# Nanobody swaps against a surface-adhesin E family protein

The target is a surface-adhesin E family protein from *Wielerella bovis*: MKSTLTLIATALLLSACGSTHSPVAAKGSWTSVGKIQNGEIEVAYDTGSIVRQSQIVRLTDRKVVLDPQKTRFTQTPPYKAAITDWEFDCSKRTNRPLNTRFYDKNGTLLAQHGYTRSQVASQTITPNTPSFALFNIACKK

The starting nanobody, numbered sequentially along its chain: QLQLVESGGGLVQAGGSMRLSCAASRNISNYAMGWHRQAPGKQRELVAKIYRETTYYADSVKGRFTISRDNTKNTVYLQMNSLKVEDTAVYYCAAILEPVDEYYWGQGTQVTVSS

In silico complex, binder last:
Amino acid sequence: MKSTLTLIATALLLSACGSTHSPVAAKGSWTSVGKIQNGEIEVAYDTGSIVRQSQIVRLTDRKVVLDPQKTRFTQTPPYKAAITDWEFDCSKRTNRPLNTRFYDKNGTLLAQHGYTRSQVASQTITPNTPSFALFNIACKK
Amino acid sequence: QLQLVESGGGLVQAGGSMRLSCAASRNISNYAMGWHRQAPGKQRELVAKIYRETTYYADSVKGRFTISRDNTKNTVYLQMNSLKVEDTAVYYCAAILEPVDEYYWGQGTQVTVSS
């Protein structure tokens, strides 16, 4: 049993709950944290996804695009929903993405992307953003 | 921490040209880079975006504006030609991690196009 079963077991905690035919409201206890892109994208987090280990906290957010045909992405396909696992460092007040999964309006997986620290470093969280709201939730601020 | 600093803005007559620059404090090759603008009383809007060979331009600037980047200098540029009064705005450089929709903004530079 190779890393595929380990990835399936890791994704099983996430994907068995909503990987196939996931609608824009993928499985989870979603609580809104605001909108971005001039109201075109709604952001929520899964209250049941939060895992705290000392100053490192992981949680999952969801972005839902109201009209995917209005997006002008250069790195991703036009998607309806994106599910991202985040890592927060409460002592450094930073975040970084761990992975993200993209779905169309029918819940079909379009793409998946994992991140290493060398690809995308942790960044200080910008005030007055959904990521700042998520930081306050994750770090009990 | 990734920081962005715009330069090159100012006053220009309609029909003229101007080049904006955006210097990044670290490697930007894994980011999409964008220019956005905000005219008085309007919301900030995407003007141009680039990642590797892929570019996007707003309809209002196609054929007049060119975005480019130099990853060895961690710099992104916006060449603006055939400028119009309606191009008057504060122009913001952005580093964009599109898969997770995270934006890191510069302070902005004013562009004023006089008739």
């Amino acid at each position: 049993m190779k890393s595929t079963l380990t990835l399936i077991a890791t994704a099983l905690l996430l994907s068995a709950c909503g990987s196939t035919h996931s609608p824009v409201a993928a499985k989870g206890s979603w609580t809104s944290v605001g909108k971005i892109q001039n109201g075109e994208i709604e952001v929520a987090y899964d209250t049941g996804s939060i895992v705290r280990q000392s100053q490192i906290v992981r949680l999952t957010d969801r972005k839902v695009v109201l009209d995917p045909q209005k997006t002008r992405f250069t790195q991703t396909p036009p998607y309806k929903a994106a599910i991202t696992d985040w890592e927060f460092d409460c002592s450094k007040r930073t975040n970084r993405p761990l992975n993200t999964r993209f779905y169309d309006k029918n819940g079909t997986l379009l793409a998946q992307h994992g991140y290493t620290r060398s690809q995308v470093a942790s960044q200080t969280i910008t005030p007055n953003t959904p990521s700042f709201a998520l930081f306050n939730i994750a770090c009990k601020k | 921490q990734l920081q962005l600093v715009e330069s090159g803005g100012g006053l220009v007559q309609a029909g003229g040209s101007m080049r904006l620059s955006c210097a990044a404090s670290r490697n930007i090759s894994n980011y999409a880079m964008g220019w956005h603008r905000q005219a008085p009383g309007k919301q900030r809007e995407l003007v141009a975006k680039i990642y590797r060979e892929t570019t996007y331009y707003a309809d209002s600037v196609k054929g007049r504006f060119t975005i480019s980047r130099d990853n060895t200098k961690n710099t992104v540029y916006l060449q603006m030609n055939s400028l119009k009064v309606e191009d008057t705005a504060v122009y913001y450089c952005a580093a964009i991690l599109e898969p997770v929709d995270e934006y890191y903004w510069g302070q902005g530079t004013q562009v004023t196009v006089s008739s």

All structures and binding effects here are computed rather than measured, so they may be mistaken.

## 1. What do Y56W, V100A and D101K do to the starting nanobody?

This mutant is predicted to bind worse, so the start remains the incumbent. Originally, Tyr56 in CDR2 hydrogen-bonds to target Arg72, while in CDR3 Val100 lies against target Trp86 and Pro97, and Asp101 bonds to target Gln37. Alanine may leave that nonpolar patch underfilled, but the mutant has no reliable structure to test the idea.

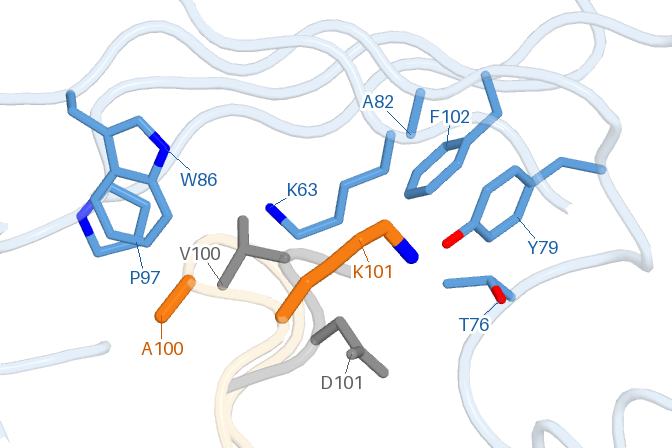
V100A and D101K laid onto the earlier pose near target Lys63 and Trp86, with old side chains gray, new ones orange and target residues blue. Throughout, dashed lines are the polar contacts of just the one model drawn; a bond that most other predictions lack is treated as absent in the text.

## 2. How does Y51N fare in CDR2?

Predicted affinity decreases, and the swap is dropped. The nanobody's Tyr51 rests against target Thr74 and Gln75. The smaller asparagine probably cannot replace the ring's broad surface, though its placement is uncertain.

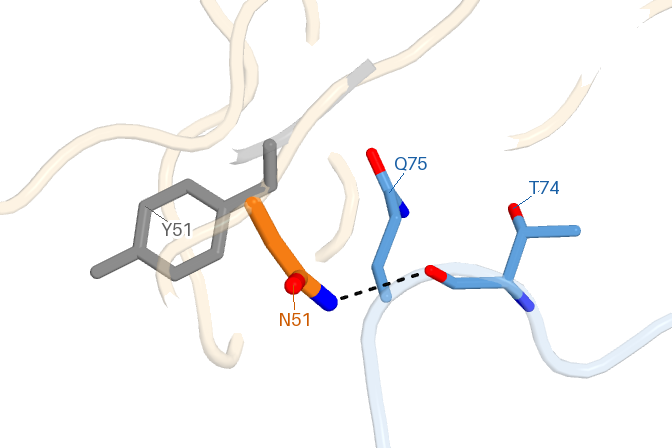
Y51N beside target Thr74 and Gln75.

## 3. What happens with Y51F, V100I and E102Y?

Together they are expected to reduce affinity, and the incumbent stays. The nanobody loses Tyr51's hydroxyl, adds bulk at position 100 near target Trp86, and gives up the Glu102 carboxylate, whose partner is target Ser131. With no dependable model of the complex, the cause stays open.

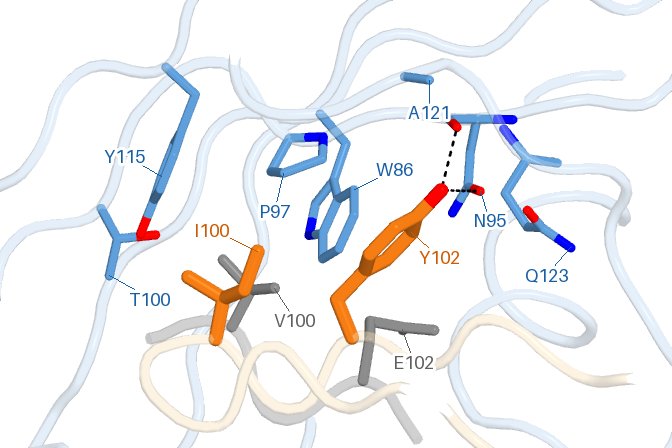
V100I and E102Y near target Trp86, Pro97 and Gln123.

## 4. What does N30L do in CDR1?

It is predicted to stabilize the complex, and this mutant becomes the incumbent. Asn30 hydrogen-bonds to target Gln75 and Gln119, whereas Leu30 lies against target Tyr115 and Gln119. Nonpolar contact with the tyrosine ring plausibly outweighs the bonds lost here and elsewhere.

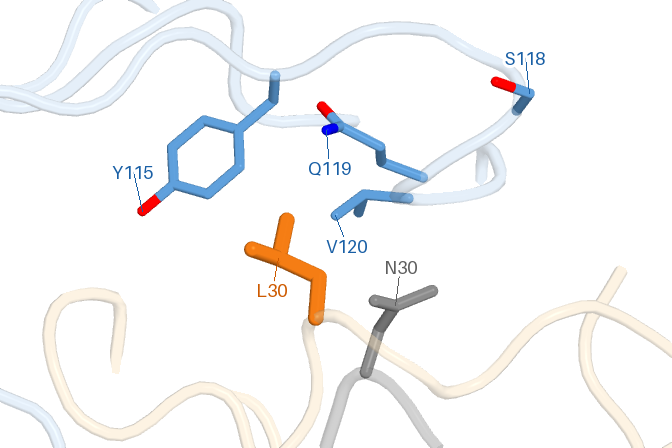
N30L beside target Tyr115 and Gln119.

## 5. How does E102Q change things in CDR3?

The mutant is predicted to bind worse and is set aside. Both side chains touch target Trp86, but glutamine trades the bond to target Ser131 for bonds to Asn95 and Gln123. Meanwhile, the nanobody's N-terminus loses contacts with target Gln123 and Thr124. Those losses, or the missing charge, may cost more than the new bonds return.

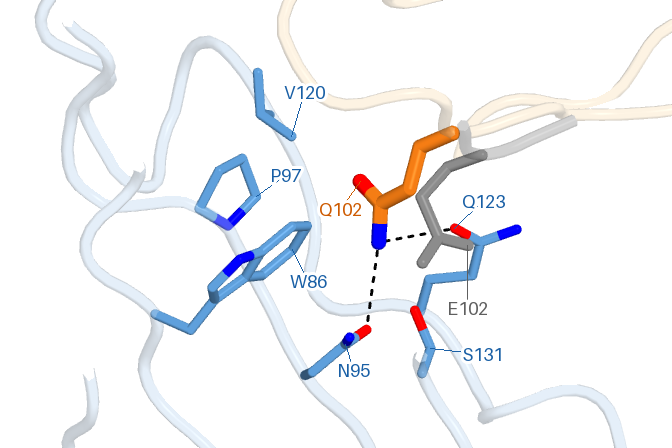
E102Q among target Trp86, Asn95, Gln123 and Ser131.

## 6. What if D101F, E102Q and Y104F come together?

Predicted affinity increases, and all three swaps carry forward. Asp101 touches target Ile36 and Lys63 and bonds to Gln37; Phe101 lies against these and also reaches Ile41 and Phe73. The nanobody's Gln102 now bonds to the backbone of target Ala121, which Phe104 also touches. Since E102Q alone was unfavorable, the phenylalanines are the likelier source of the gain, though neither is tested alone.

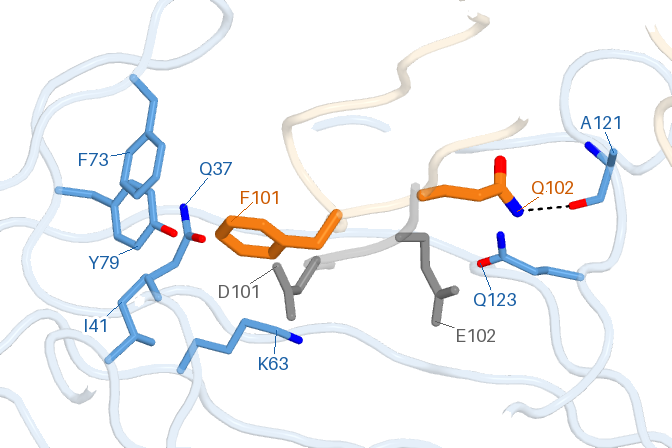
D101F and E102Q near target Ile41, Phe73, Ala121 and Gln123.

## 7. What follows from R52K, Y56W and E98R?

They are predicted to destabilize the complex greatly, so none is kept. Neither Arg52 nor Tyr56 steadily touches the target in the incumbent, but Glu98 hydrogen-bonds to the backbone of target Thr74 and Gln75 and to the Thr74 side chain. Arginine is longer, positive and a hydrogen-bond donor, making E98R the main suspect, although the mutant cannot be reliably placed.

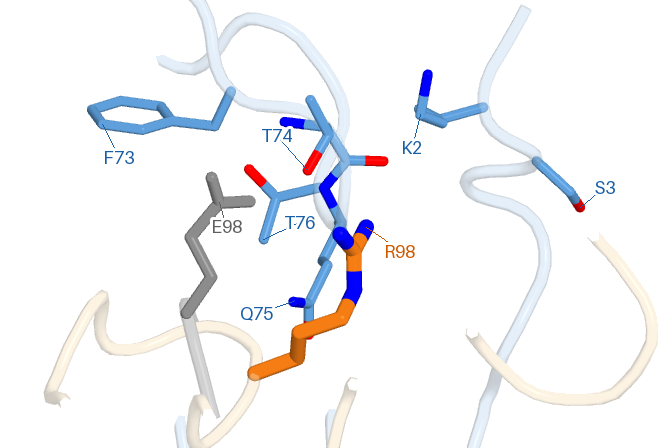
E98R laid onto the earlier pose near target Phe73, Thr74 and Gln75.

## 8. How do V100L, F101D and F104Y compare with the incumbent?

This mutant is predicted to bind far worse and is discarded. Leu100 keeps valine's contacts, but Asp101 loses target Ile41, Lys63 and Phe73, and Tyr104 loses target Ala121. That points to the missing phenylalanines without clearing the larger leucine.

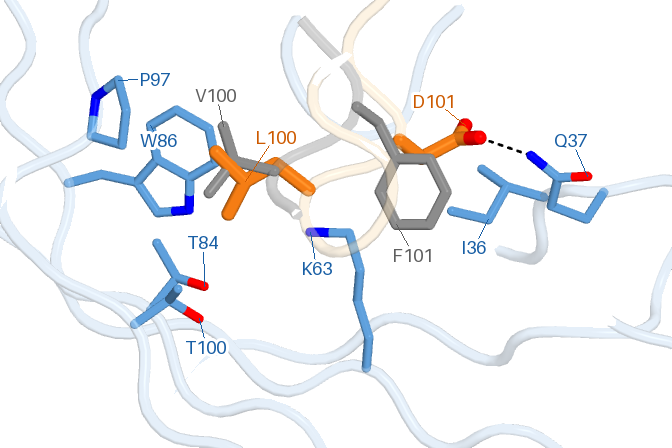
V100L and F101D near target Ile36, Gln37 and Trp86.

## 9. What is the effect of Y31S, V100Y and Y103V?

Predicted affinity decreases sharply, and the incumbent holds. In CDR1, Tyr31 touches target Val120 and bonds to the Ala121 backbone, a reach serine probably lacks. Tyrosine may also crowd Val100's place by target Trp86, while Tyr103 bonds only through its backbone. These are guesses, since no trustworthy pose emerges.

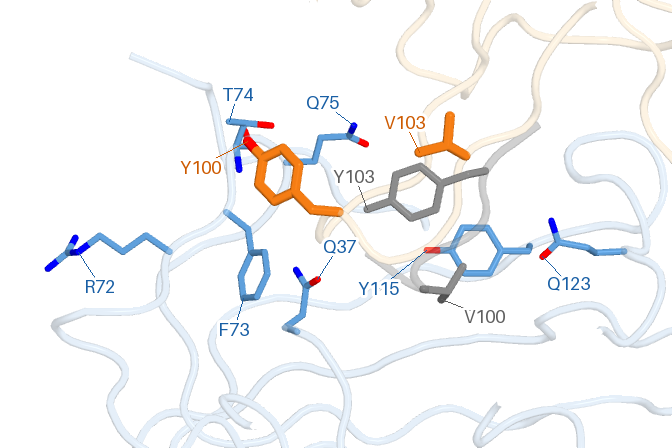
V100Y and Y103V laid onto the earlier pose, with target Phe73, Tyr115 and Gln123.

## 10. Where do T54R, P99E and Y103T lead?

The combination is expected to enhance affinity and becomes the incumbent. Like Pro99, Glu99 touches target Phe102 and His113, but its carboxylate can accept hydrogen bonds, and it forms them with target His113 and Tyr115. Arg54 reaches the backbone of target Thr74, where Thr54 had no steady contact, and Thr103 keeps the backbone bond to target Gln123. The new bonds at either 54 or 99 could explain the gain.

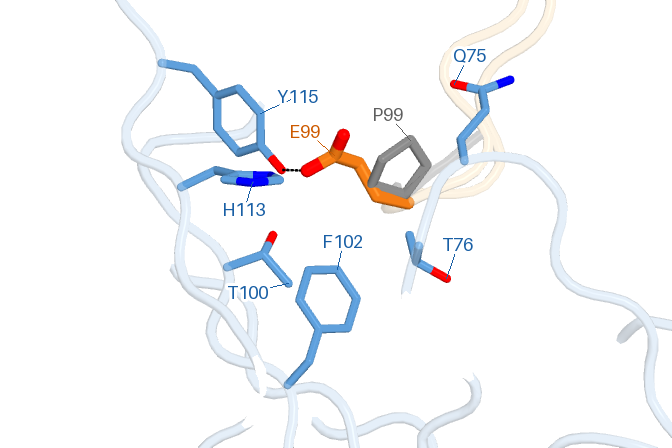
P99E beside target Phe102, His113 and Tyr115.

## 11. What comes of L30N, F101D and F104Y?

These reversions are expected to reduce affinity greatly and are rejected. Asn30 loses target Tyr115, Asp101 only grazes the Ile36 and Lys63 surface that phenylalanine covered, and Tyr104 loses target Ala121. The result fits a preference for nonpolar packing at these sites.

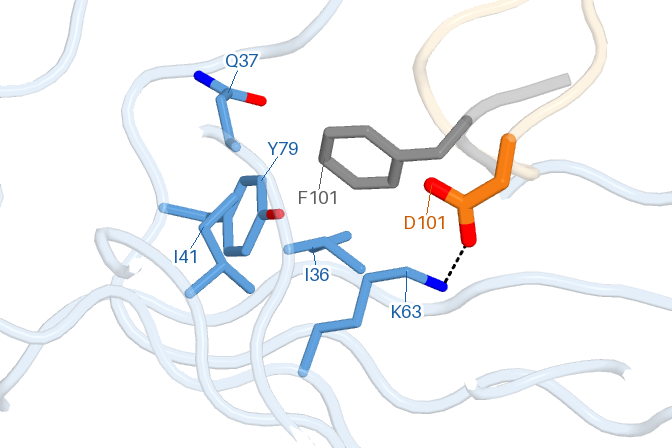
F101D near target Ile36, Gln37, Ile41 and Lys63.

## 12. How does a mutant with Y31V, I96D and E99L behave?

It is predicted to bind worse, so the incumbent stands. Val31 loses the bond to target Ala121, Asp96 loses the backbone bond to target Gln75, and Leu99 cannot make glutamate's side-chain bonds to target His113 and Tyr115. The nanobody also shifts, blurring each swap's share.

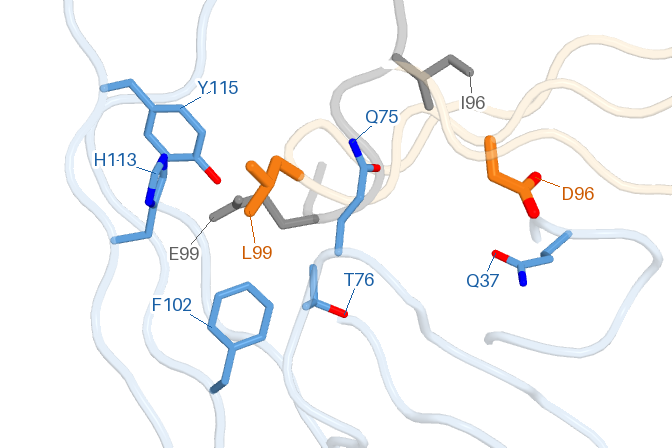
E99L and I96D near target Gln75, His113 and Tyr115.

## 13. What about A32N, V100M and T103G?

They are predicted to destabilize the complex and are not kept. The nanobody sits differently, with Met100 meeting target Ile41, Lys63 and Phe73 instead of valine's partners Trp86, Pro97 and Tyr115. A long methionine or a flexible glycine might unsettle CDR3, while position 32 makes only glancing contact before and after.

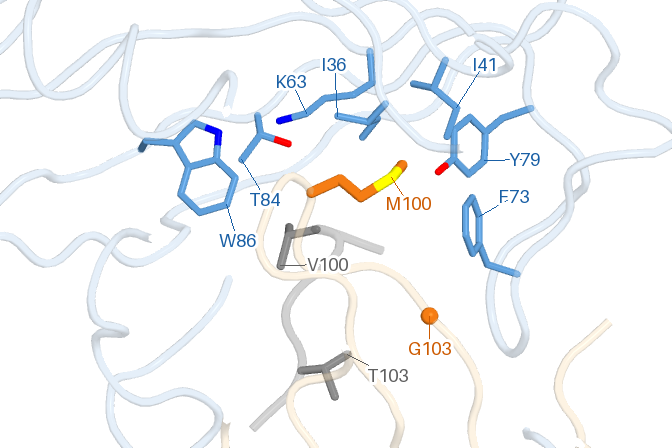
V100M and T103G with target Ile41, Lys63, Phe73 and Trp86.

## 14. What results from V100I, F101D and F104Y?

Predicted affinity decreases, leaving the incumbent in place. Ile100 loses target Tyr115, Asp101 retains only target Ile36, and Tyr104 exchanges packing for a hydrogen bond to target Gln123. Reduced packing is again a plausible cause.

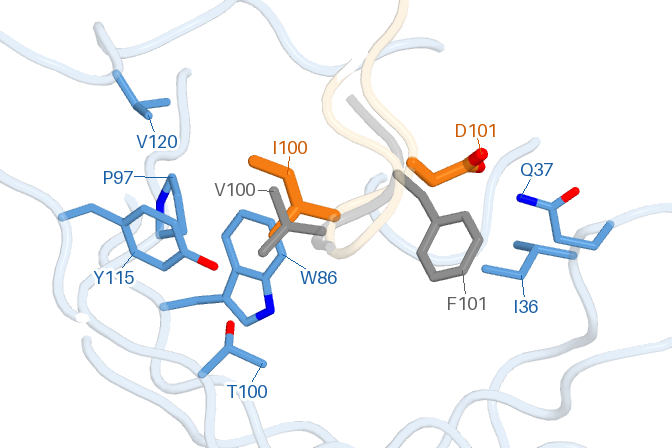
V100I and F101D near target Ile36, Trp86 and Pro97.

## 15. How do R26F, E98N and F101S affect the complex?

They are predicted to destabilize it severely, and all are dropped. Phenylalanine cannot reproduce Arg26's bond from CDR1 to the backbone of target Arg117. Asparagine lacks Glu98's charge and reach toward target Thr74 and Gln75, and serine removes the ring covering target Ile36 and Ile41. Any of these could matter, as the mutant's pose is unresolved.

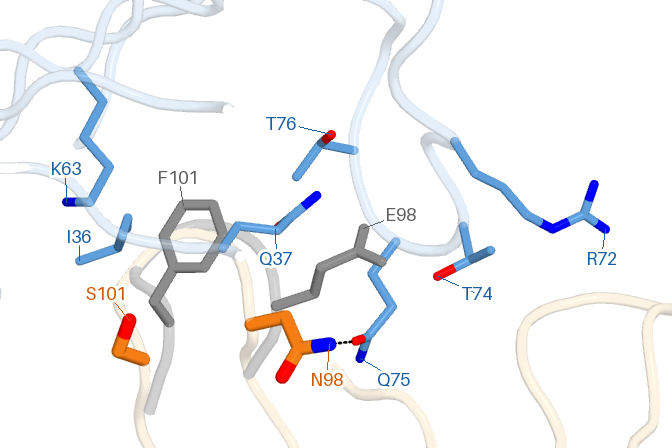
E98N and F101S near target Ile36, Lys63, Thr74 and Gln75.

## 16. What does L97V do in CDR3?

This swap is expected to reduce affinity greatly, so Leu97 stays. Both side chains touch target Val120, which leaves the size of the loss unexplained locally. However, the neighboring Ile96 and Glu98 lose their backbone bonds to target Gln75, suggesting that the shorter, beta-branched valine alters the loop's shape.

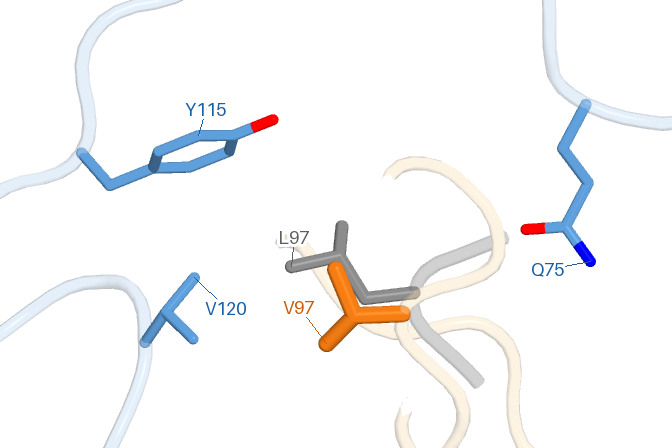
L97V with target Gln75, Tyr115 and Val120.

## What the predictions favor

The best design is mutant 10, which carries N30L, T54R, P99E, D101F, E102Q, Y103T and Y104F and is predicted to bind far better than the start: QLQLVESGGGLVQAGGSMRLSCAASRNISLYAMGWHRQAPGKQRELVAKIYRERTYYADSVKGRFTISRDNTKNTVYLQMNSLKVEDTAVYYCAAILEEVFQTFWGQGTQVTVSS

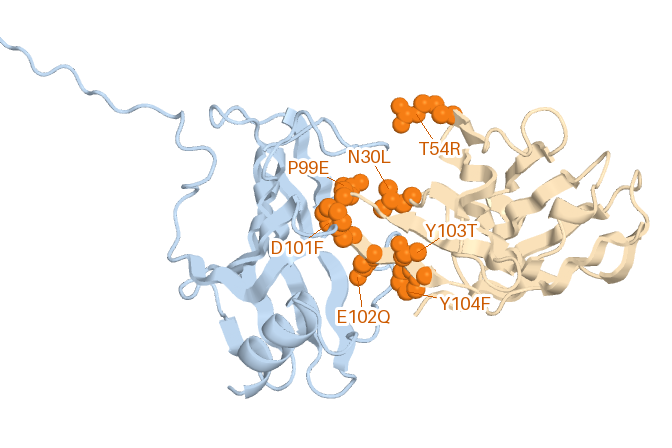
The final complex, with the target pale blue, the nanobody pale orange and side chains that differ from the start as orange spheres.

CDR3 carries most of this confidently modelled interface. The predictions favor leucine at 97, glutamate at 98 to bond with the target's Thr74 and Gln75 loop, and a compact valine at 100 against target Trp86 and Pro97. They also favor glutamate at 99 beside target His113 and Tyr115, phenylalanine at 101 over target Ile36 and Ile41, and phenylalanine at 104 by target Ala121. Apart from Leu97, these preferences rest on combined swaps.

Outside CDR3, single swaps support a nonpolar leucine at 30 and tyrosine over asparagine at 51. The predictions argue against shortening Leu97, replacing Glu98, resizing Val100 or putting a small polar residue at 101. They also caution against chasing new hydrogen bonds at the expense of existing packing and backbone contacts.